# Side-chain substitutions in a minibinder for a DUF427 protein

The target was a DUF427 domain-containing protein from Hyphomicrobiales.

Target sequence: MNAFAKIEVPPVEGAIRNPGNPHHFMVLKPVKGTVSIFRGEDLLARTTNALRLIEIGKTVYDPTLYIPAKDVVISLEEIDKNSQCPLKGQASYYEYEGEEIAWSYTEPYDFADGLKDHFSFWASKVWIEEGE

Starting binder: DEEDEEDEEDEEEIKELARELFAENYDEILQEVYPKVFASLINSGSSVNTKRGSKSFLKQFRRQVKDEMEAYLLKLVSEIAQQ

Folding the sequences together gives this model.
Amino acid sequence: MNAFAKIEVPPVEGAIRNPGNPHHFMVLKPVKGTVSIFRGEDLLARTTNALRLIEIGKTVYDPTLYIPAKDVVISLEEIDKNSQCPLKGQASYYEYEGEEIAWSYTEPYDFADGLKDHFSFWASKVWIEEGE
Amino acid sequence: DEEDEEDEEDEEEIKELARELFAENYDEILQEVYPKVFASLINSGSSVNTKRGSKSFLKQFRRQVKDEMEAYLLKLVSEIAQQ
């Protein structure tokens, strides 16, 4: 019975795939307009070159903004926390005024190099404004 | 008539079997549907370059996954009926 036959995933231009699991992949899309990130009254970052990461794995993850490091206008301090993603590489985590607020893939895999020199901020801890 | 009642009973039994198979394999089916729907939406040119488009993407994804899972169940009913 073919009721549970494997479903073919159509090719996606520019997709970045986990080599160990082709059903786990992402795309990075340039964001149109200006992205500004605030915490309270503090401007943390402002850029016209943000990327939006859209990822599917065992679930669809919320789209996530990645901000060029050069456009972060405050000092982020690295904390003693790291993680590993088989799709993206190794991430480091950062605090601002004593609270973990951001991460960056400081050692991305070669196939995920588009994430290099970008920060992403925890959406629950910042205010994000996207212009059009 | 009596033939119609037997057909209705067979149809309900077929649907019940399909629901059981679907429920027992739900997560496995979902793991195949997820990347298919995701790829289809990206390839259709869904705009994720804007805030509005990225929010709409998630809503469309969830709706289409729901539709695909329902279609899968109906396909199971049809396939069982052909046995």

All structures and outcomes here came from a prediction model, not from measurement, and real binding may differ.

## Gln31Met, Phe38Tyr and Tyr72His

The starting binder served as the baseline, the best design so far. Its Gln31 hydrogen-bonded to the backbone of target Lys58, Phe38 packed against target Phe25, Ile54, Glu55, Ile56 and Val60, and Tyr72 against target Phe4.

Predicted affinity was far lower, and the mutant could not be placed reliably. Losing the glutamine amide or adding a hydroxyl to a largely nonpolar patch may have contributed.

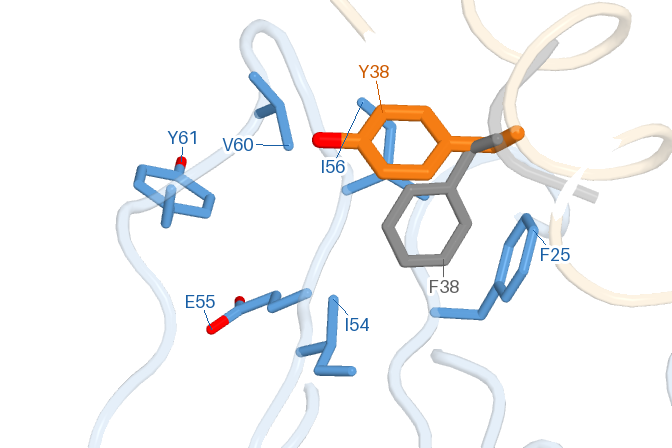
Phe38Tyr overlaid on the baseline pose near target Phe25, Ile54, Ile56 and Val60, with the old side chain gray, the new one orange and target residues blue. In every panel, a dashed line is a polar contact in that particular model; the discussion ignores those that don't recur across predictions.

## Asn43His, Lys51Met and Phe61Leu

Binder Asn43 hydrogen-bonded to the backbone of target Pro11, Lys51 lay against target Glu130, and Phe61 covered target Ile56 and Val60.

The calculation strongly disfavored this mutant and gave no dependable binding geometry. Methionine removed a charge beside an acid, and leucine offered less nonpolar surface, but neither effect was isolated.

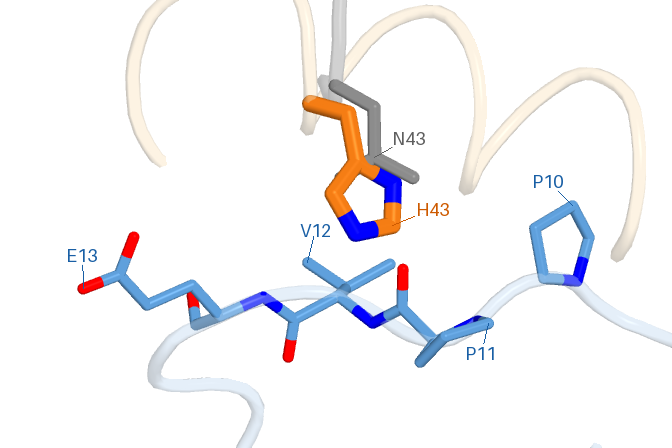
Asn43His overlaid on the baseline pose near target Pro11 and Val12.

## Ile42Val and Tyr72Phe

Binder Ile42 rested on target Val12, and Tyr72 on target Phe4.

By the model, this mutant was much less likely to bind, and its position was uncertain. Valine may have been too short, although the contacts did not explain so large an effect from conservative substitutions.

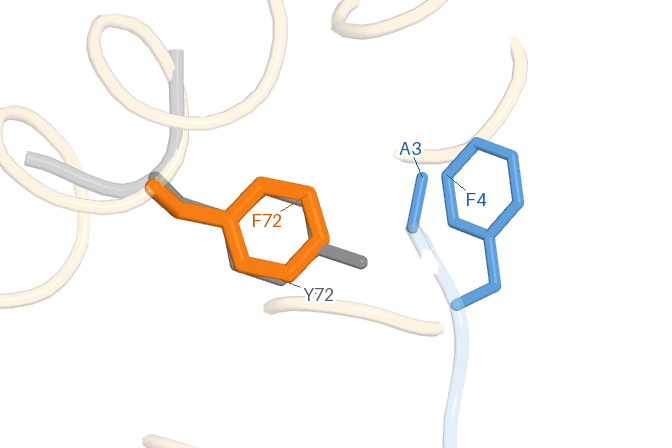
Tyr72Phe overlaid on the baseline pose near target Ala3 and Phe4.

## Phe38His, Val48Ser and Lys51Asn

Binder Phe38 occupied the patch around target Ile54 and Ile56. In the binder's loop, Val48 packed on target Lys29 and Ile54, while nearby Lys51 met target Glu130.

The combination was predicted to be severely damaging, with no trustworthy complex. Histidine and serine both put polar groups beside target Ile54, plausibly weakening hydrophobic packing.

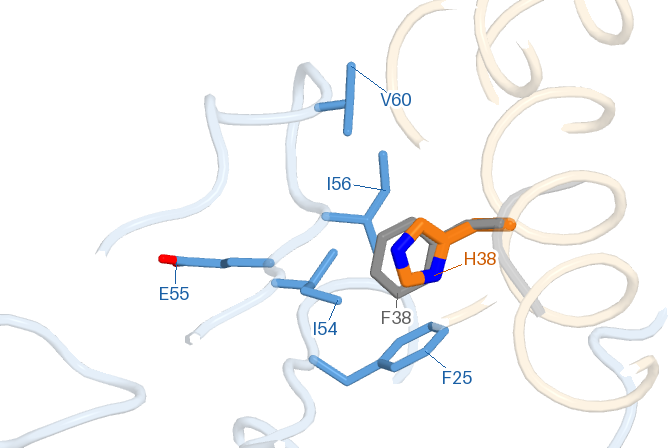
Phe38His overlaid on the baseline pose near target Phe25, Ile54, Ile56 and Val60.

## Asn25Met and Tyr72Gln

Binder Asn25 and Tyr72 both touched target Phe4.

The pair was predicted to be tolerated, scarcely differing from the baseline, which stayed in place. Met25 kept the contact with target Phe4, while Gln72 touched target Ile7 instead. An aromatic ring at position 72 thus seemed dispensable, at least alongside Met25.

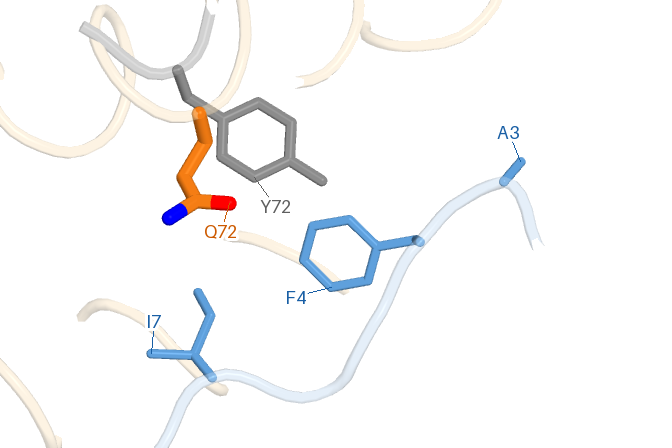
Tyr72Gln near target Ala3, Phe4 and Ile7.

## Phe38Val, Ile42Leu and Asn49Gly

Binder Phe38 covered the patch around target Ile56, and Ile42 touched target Val12. Asn49 hydrogen-bonded to the backbones of target Pro30 and Lys32.

This mutant was expected to be a far weaker binder and had no well-defined placement. Valine could have left the patch underfilled, and glycine could have loosened the binder's loop.

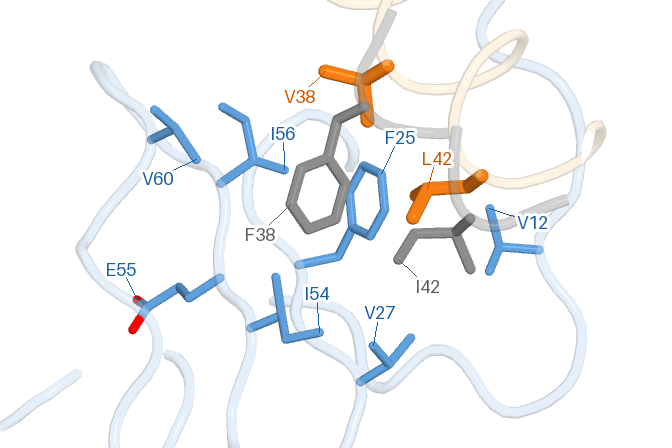
Phe38Val and Ile42Leu overlaid on the baseline pose near target Val12, Phe25, Ile54 and Ile56.

## Phe57Tyr, Leu58Tyr and Arg62Thr

On the binder's second helix, Phe57 packed against target Ile54 and Leu58 against target Val60 and Pro63. Arg62 only grazed target Asp62.

Predicted affinity fell steeply, leaving no credible arrangement of the chains. The tyrosines may have brought too much bulk and polarity to this nonpolar surface.

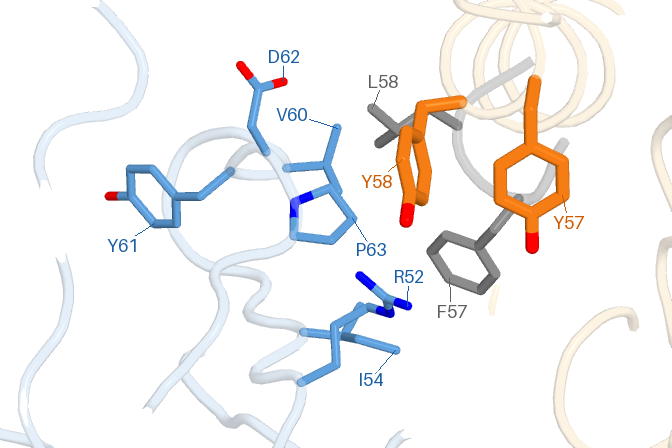
Leu58Tyr and Phe57Tyr overlaid on the baseline pose near target Ile54, Val60 and Pro63.

## Asn25Pro, Phe38Tyr and Leu58Gln

Binder Asn25 touched target Phe4, while Phe38 and Leu58 both packed on target Val60 and its neighbors.

The model rated binding much less likely and could not dock the mutant with confidence. Proline tends to break helices, and the other substitutions added polarity at hydrophobic contacts, so any could have been responsible.

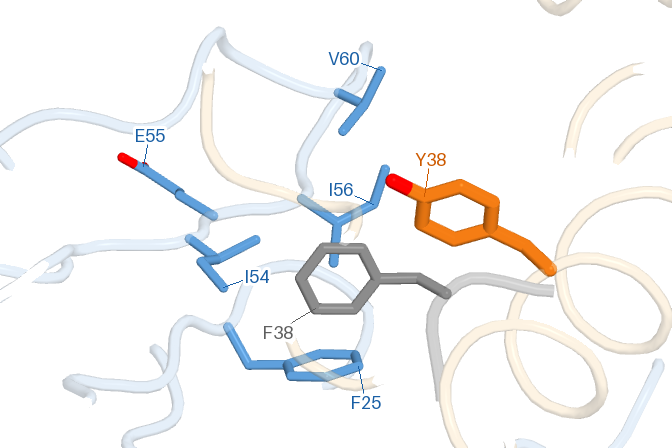
Phe38Tyr overlaid on the baseline pose near target Phe25, Ile54, Ile56 and Val60.

## Glu32Met, Ala39Leu and Thr50Asp

Binder Glu32 lay along target Lys6 and Ile7, hydrogen-bonding to the latter's backbone. Ala39 touched target Pro10, and the backbone of Thr50 hydrogen-bonded to target Arg52.

These substitutions were heavily disfavored by the calculation, and the binding mode was unresolved. Methionine could not reproduce glutamate's hydrogen bond, and leucine may have crowded target Pro10.

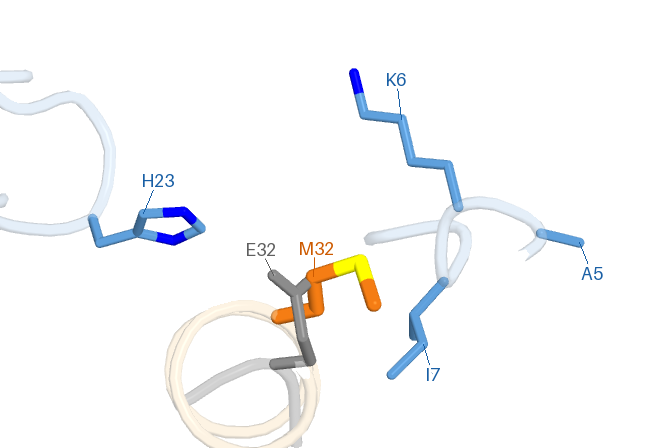
Glu32Met near target Lys6, Ile7 and His23.

## Val33Ile and Arg62Tyr

Binder Val33 made only glancing contact with target Ile7, as did Arg62 with target Asp62.

Predicted affinity was higher, and this mutant became the baseline. Ile33 packed on target Ile7, while Tyr62 packed on target Val60 and hydrogen-bonded to target Thr59. Elsewhere, binder Tyr72 and Lys75 reached target Ala5, with Tyr72 hydrogen-bonding to its backbone, though Asn43 lost its packing on target Val12. Turning marginal contacts into fuller ones probably helped, but the credit could not be divided.

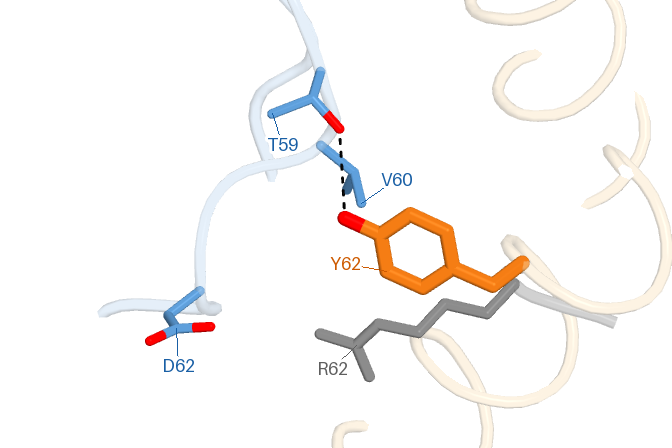
Arg62Tyr near target Thr59, Val60 and Asp62.

## Tyr34Gln and Ser54Ala

Binder Tyr34 leaned on target Lys58 and Thr59, and Ser54 on target Arg52 and Pro63.

The mutant was expected to be a stronger binder and was carried forward. Gln34 hydrogen-bonded to target Thr59 and the backbone of target Lys58, and Ala54 kept serine's contacts. Binder Tyr62 lost its hydrogen bond to target Thr59, and Glu79 a contact with target Ala5. The amide may have suited this polar target loop, while alanine may have steadied the binder's helix.

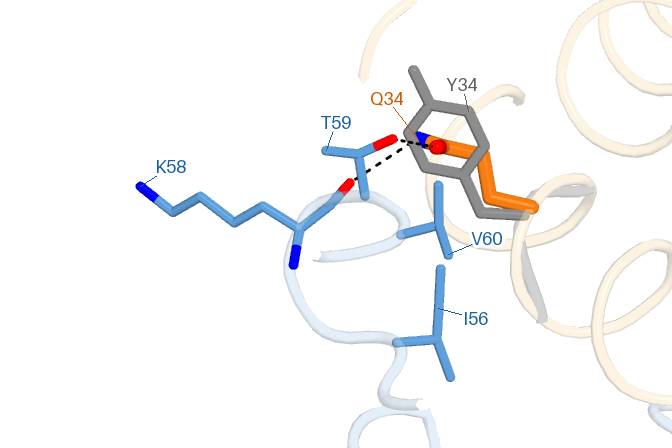
Tyr34Gln near target Lys58 and Thr59.

## Gln31Asn, Val48Ala and Leu58Met

Binder Gln31 now only brushed target His23 and Lys58. Val48 packed on target Lys29 and Ile54, and Leu58 on target Val60 and Pro63.

Predicted affinity was essentially unchanged, so the baseline stood. Each replacement kept the same partners, and Ala48 preserved the backbone hydrogen bond to target Arg52. Positions 48 and 58 apparently allowed some variation among nonpolar side chains.

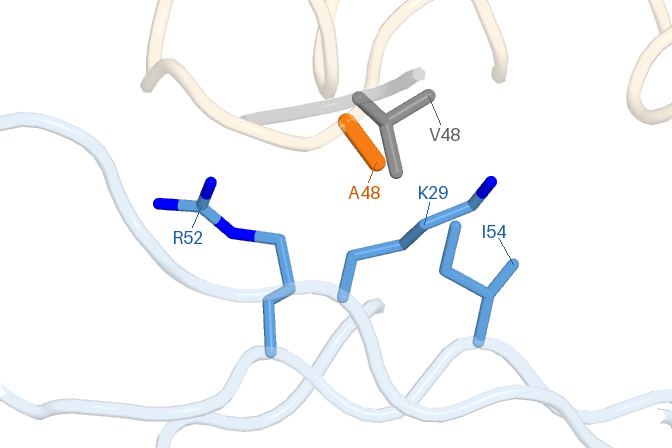
Val48Ala near target Lys29, Arg52 and Ile54.

## Ile42Phe and Ser46Tyr

Binder Ile42 now sat against target Val12 and Val27, whereas Ser46 had no consistent partner.

The calculation disfavored the pair, and it was dropped. Phe42 touched the same valines, Tyr46 found no lasting contact, and binder Tyr62 lost its packing on target Val60. The added bulk may have shifted the binder without gaining any partners.

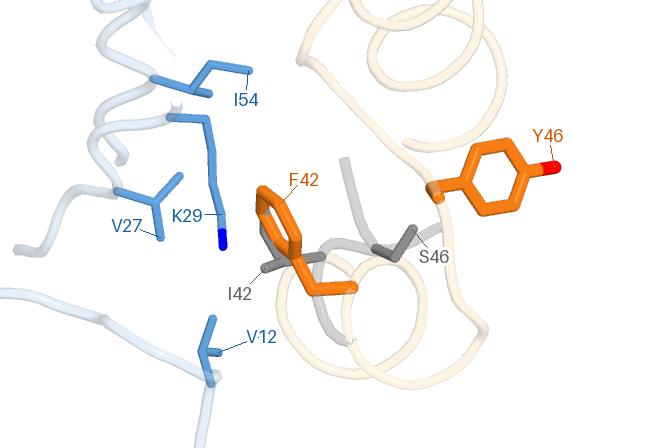
Ile42Phe and Ser46Tyr near target Val12, Val27, Lys29 and Ile54.

## Lys36Gly and Phe38Tyr

Binder Lys36 packed on target Ile7, and Phe38 still covered the patch around target Ile54 and Ile56.

This mutant was predicted to be a much weaker binder than the baseline. Gly36 lost target Ile7 and just skimmed target Pro10. Tyr38 kept the ring's contacts and added a hydrogen bond to the backbone of target Glu55. That bond may not have repaid burying a hydroxyl, or glycine may have destabilized the helix.

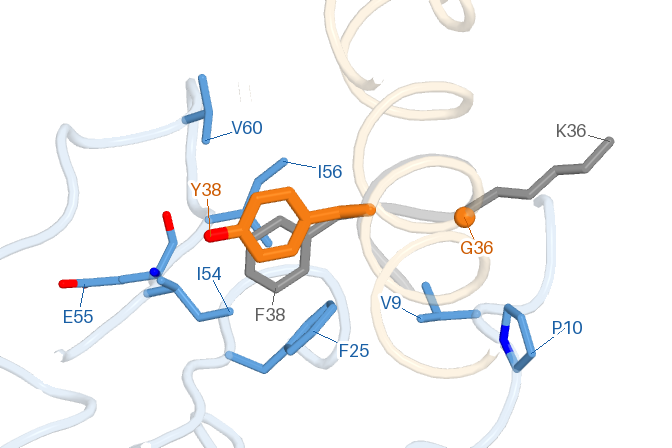
Phe38Tyr and Lys36Gly near target Pro10, Phe25, Glu55 and Ile56.

## Glu28Arg, Ile42Leu and Glu79Ala

Binder Glu28 and Glu79 had no persistent target contacts, and Ile42 packed on target Val12 and Val27.

The set was predicted to be advantageous and became the baseline. Leu42 retained both valines, Arg28 grazed target Phe4, and Ala79 packed on target Ala3. Binder Leu21 and Leu76 also gained contacts with target Phe4 and Ala3, respectively. Replacing the glutamates may have let the target's nonpolar N-terminus settle closer. Leu42 had also appeared in a strongly disfavored mutant, suggesting that its companions there caused the loss.

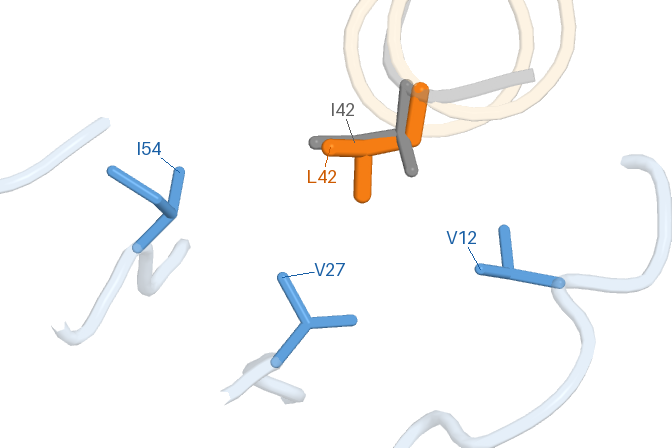
Ile42Leu near target Val12, Val27 and Ile54.

## Gln31Glu and Lys51Arg

Binder Gln31 made slight contact with target His23, and Lys51 lay against target Glu130.

By the model, binding was about equally likely, and neither substitution was kept. Glu31 remained peripheral. Arg51 stayed beside target Glu130 and added a hydrogen bond to the backbone of target Ile128, perhaps too exposed to matter.

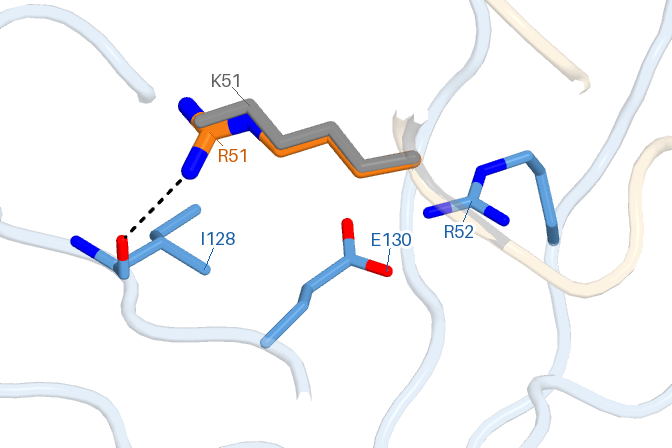
Lys51Arg near target Arg52, Ile128 and Glu130.

## Gln64Asn and Ile80Leu

Binder Gln64 had no regular target partner, and Ile80 only just reached target Ala3.

The calculation was indifferent to this pair, leaving the baseline unchanged. Asn64 likewise found no steady contact, while Leu80 packed on target Ala3, probably too small a gain to register.

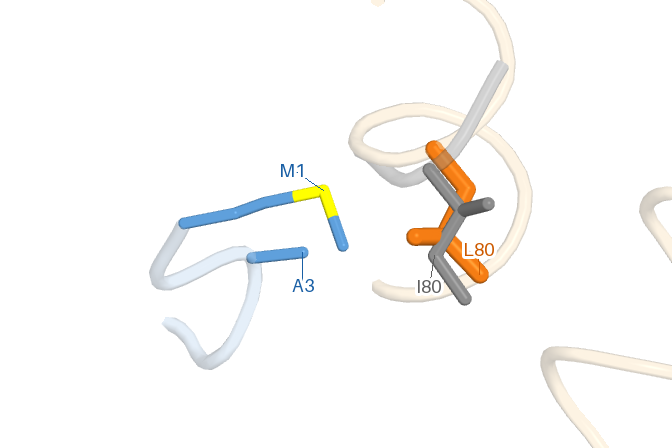
Ile80Leu near target Met1 and Ala3.

## The final design

The best design carried Glu28Arg, Val33Ile, Tyr34Gln, Ile42Leu, Ser54Ala, Arg62Tyr and Glu79Ala. It was expected to be a far stronger binder than the starting design, and its interface was modelled with confidence.

Final binder: DEEDEEDEEDEEEIKELARELFAENYDRILQEIQPKVFASLLNSGSSVNTKRGAKSFLKQFYRQVKDEMEAYLLKLVSAIAQQ

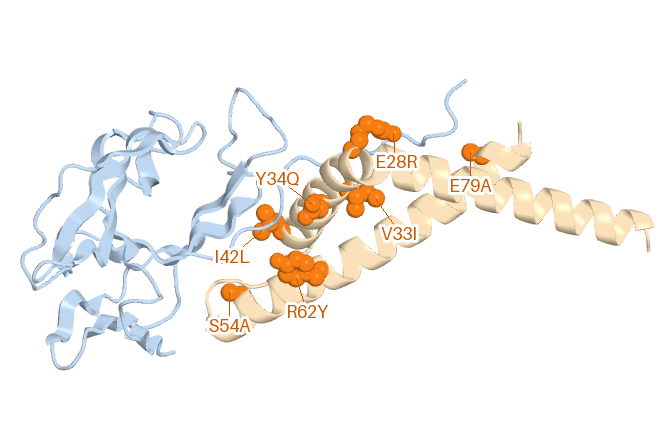
The final complex, with the target pale blue, the binder pale orange and side chains that differ from the start as orange spheres.

## What the predictions favored against this target

The predictions favored a hydrophobic center, with binder Phe38, Phe57, Leu58 and Phe61 covering target Phe25, Ile54, Ile56, Val60 and Pro63, and Tyr62 adjoining. Methionine was tolerated at 58. Every mutant that replaced Phe38 was strongly disfavored, although each carried other substitutions.

Along the target's N-terminal stretch, the calculation favored close, mostly nonpolar packing: binder Leu21, Tyr72, Leu76 and Ala79 around target Ala3 and Phe4, Ile33 and Lys36 on target Ile7, Ala39 on target Pro10, and leucine or isoleucine at 42 on target Val12 and Val27.

Polar groups were favored where they had partners: binder Gln34 at target Lys58 and Thr59, Asn43 at the backbone of target Pro11, and lysine or arginine at 51 beside target Glu130. Binder loop residues 48 to 50 supplied hydrogen bonds to target Pro30, Lys32 and Arg52, with valine or alanine at 48.

The predictions argued against added polarity in the hydrophobic center, glycine or proline within the helices, and bulk that gained no partner. Since substitutions always came in groups, these preferences remained inferences about individual positions.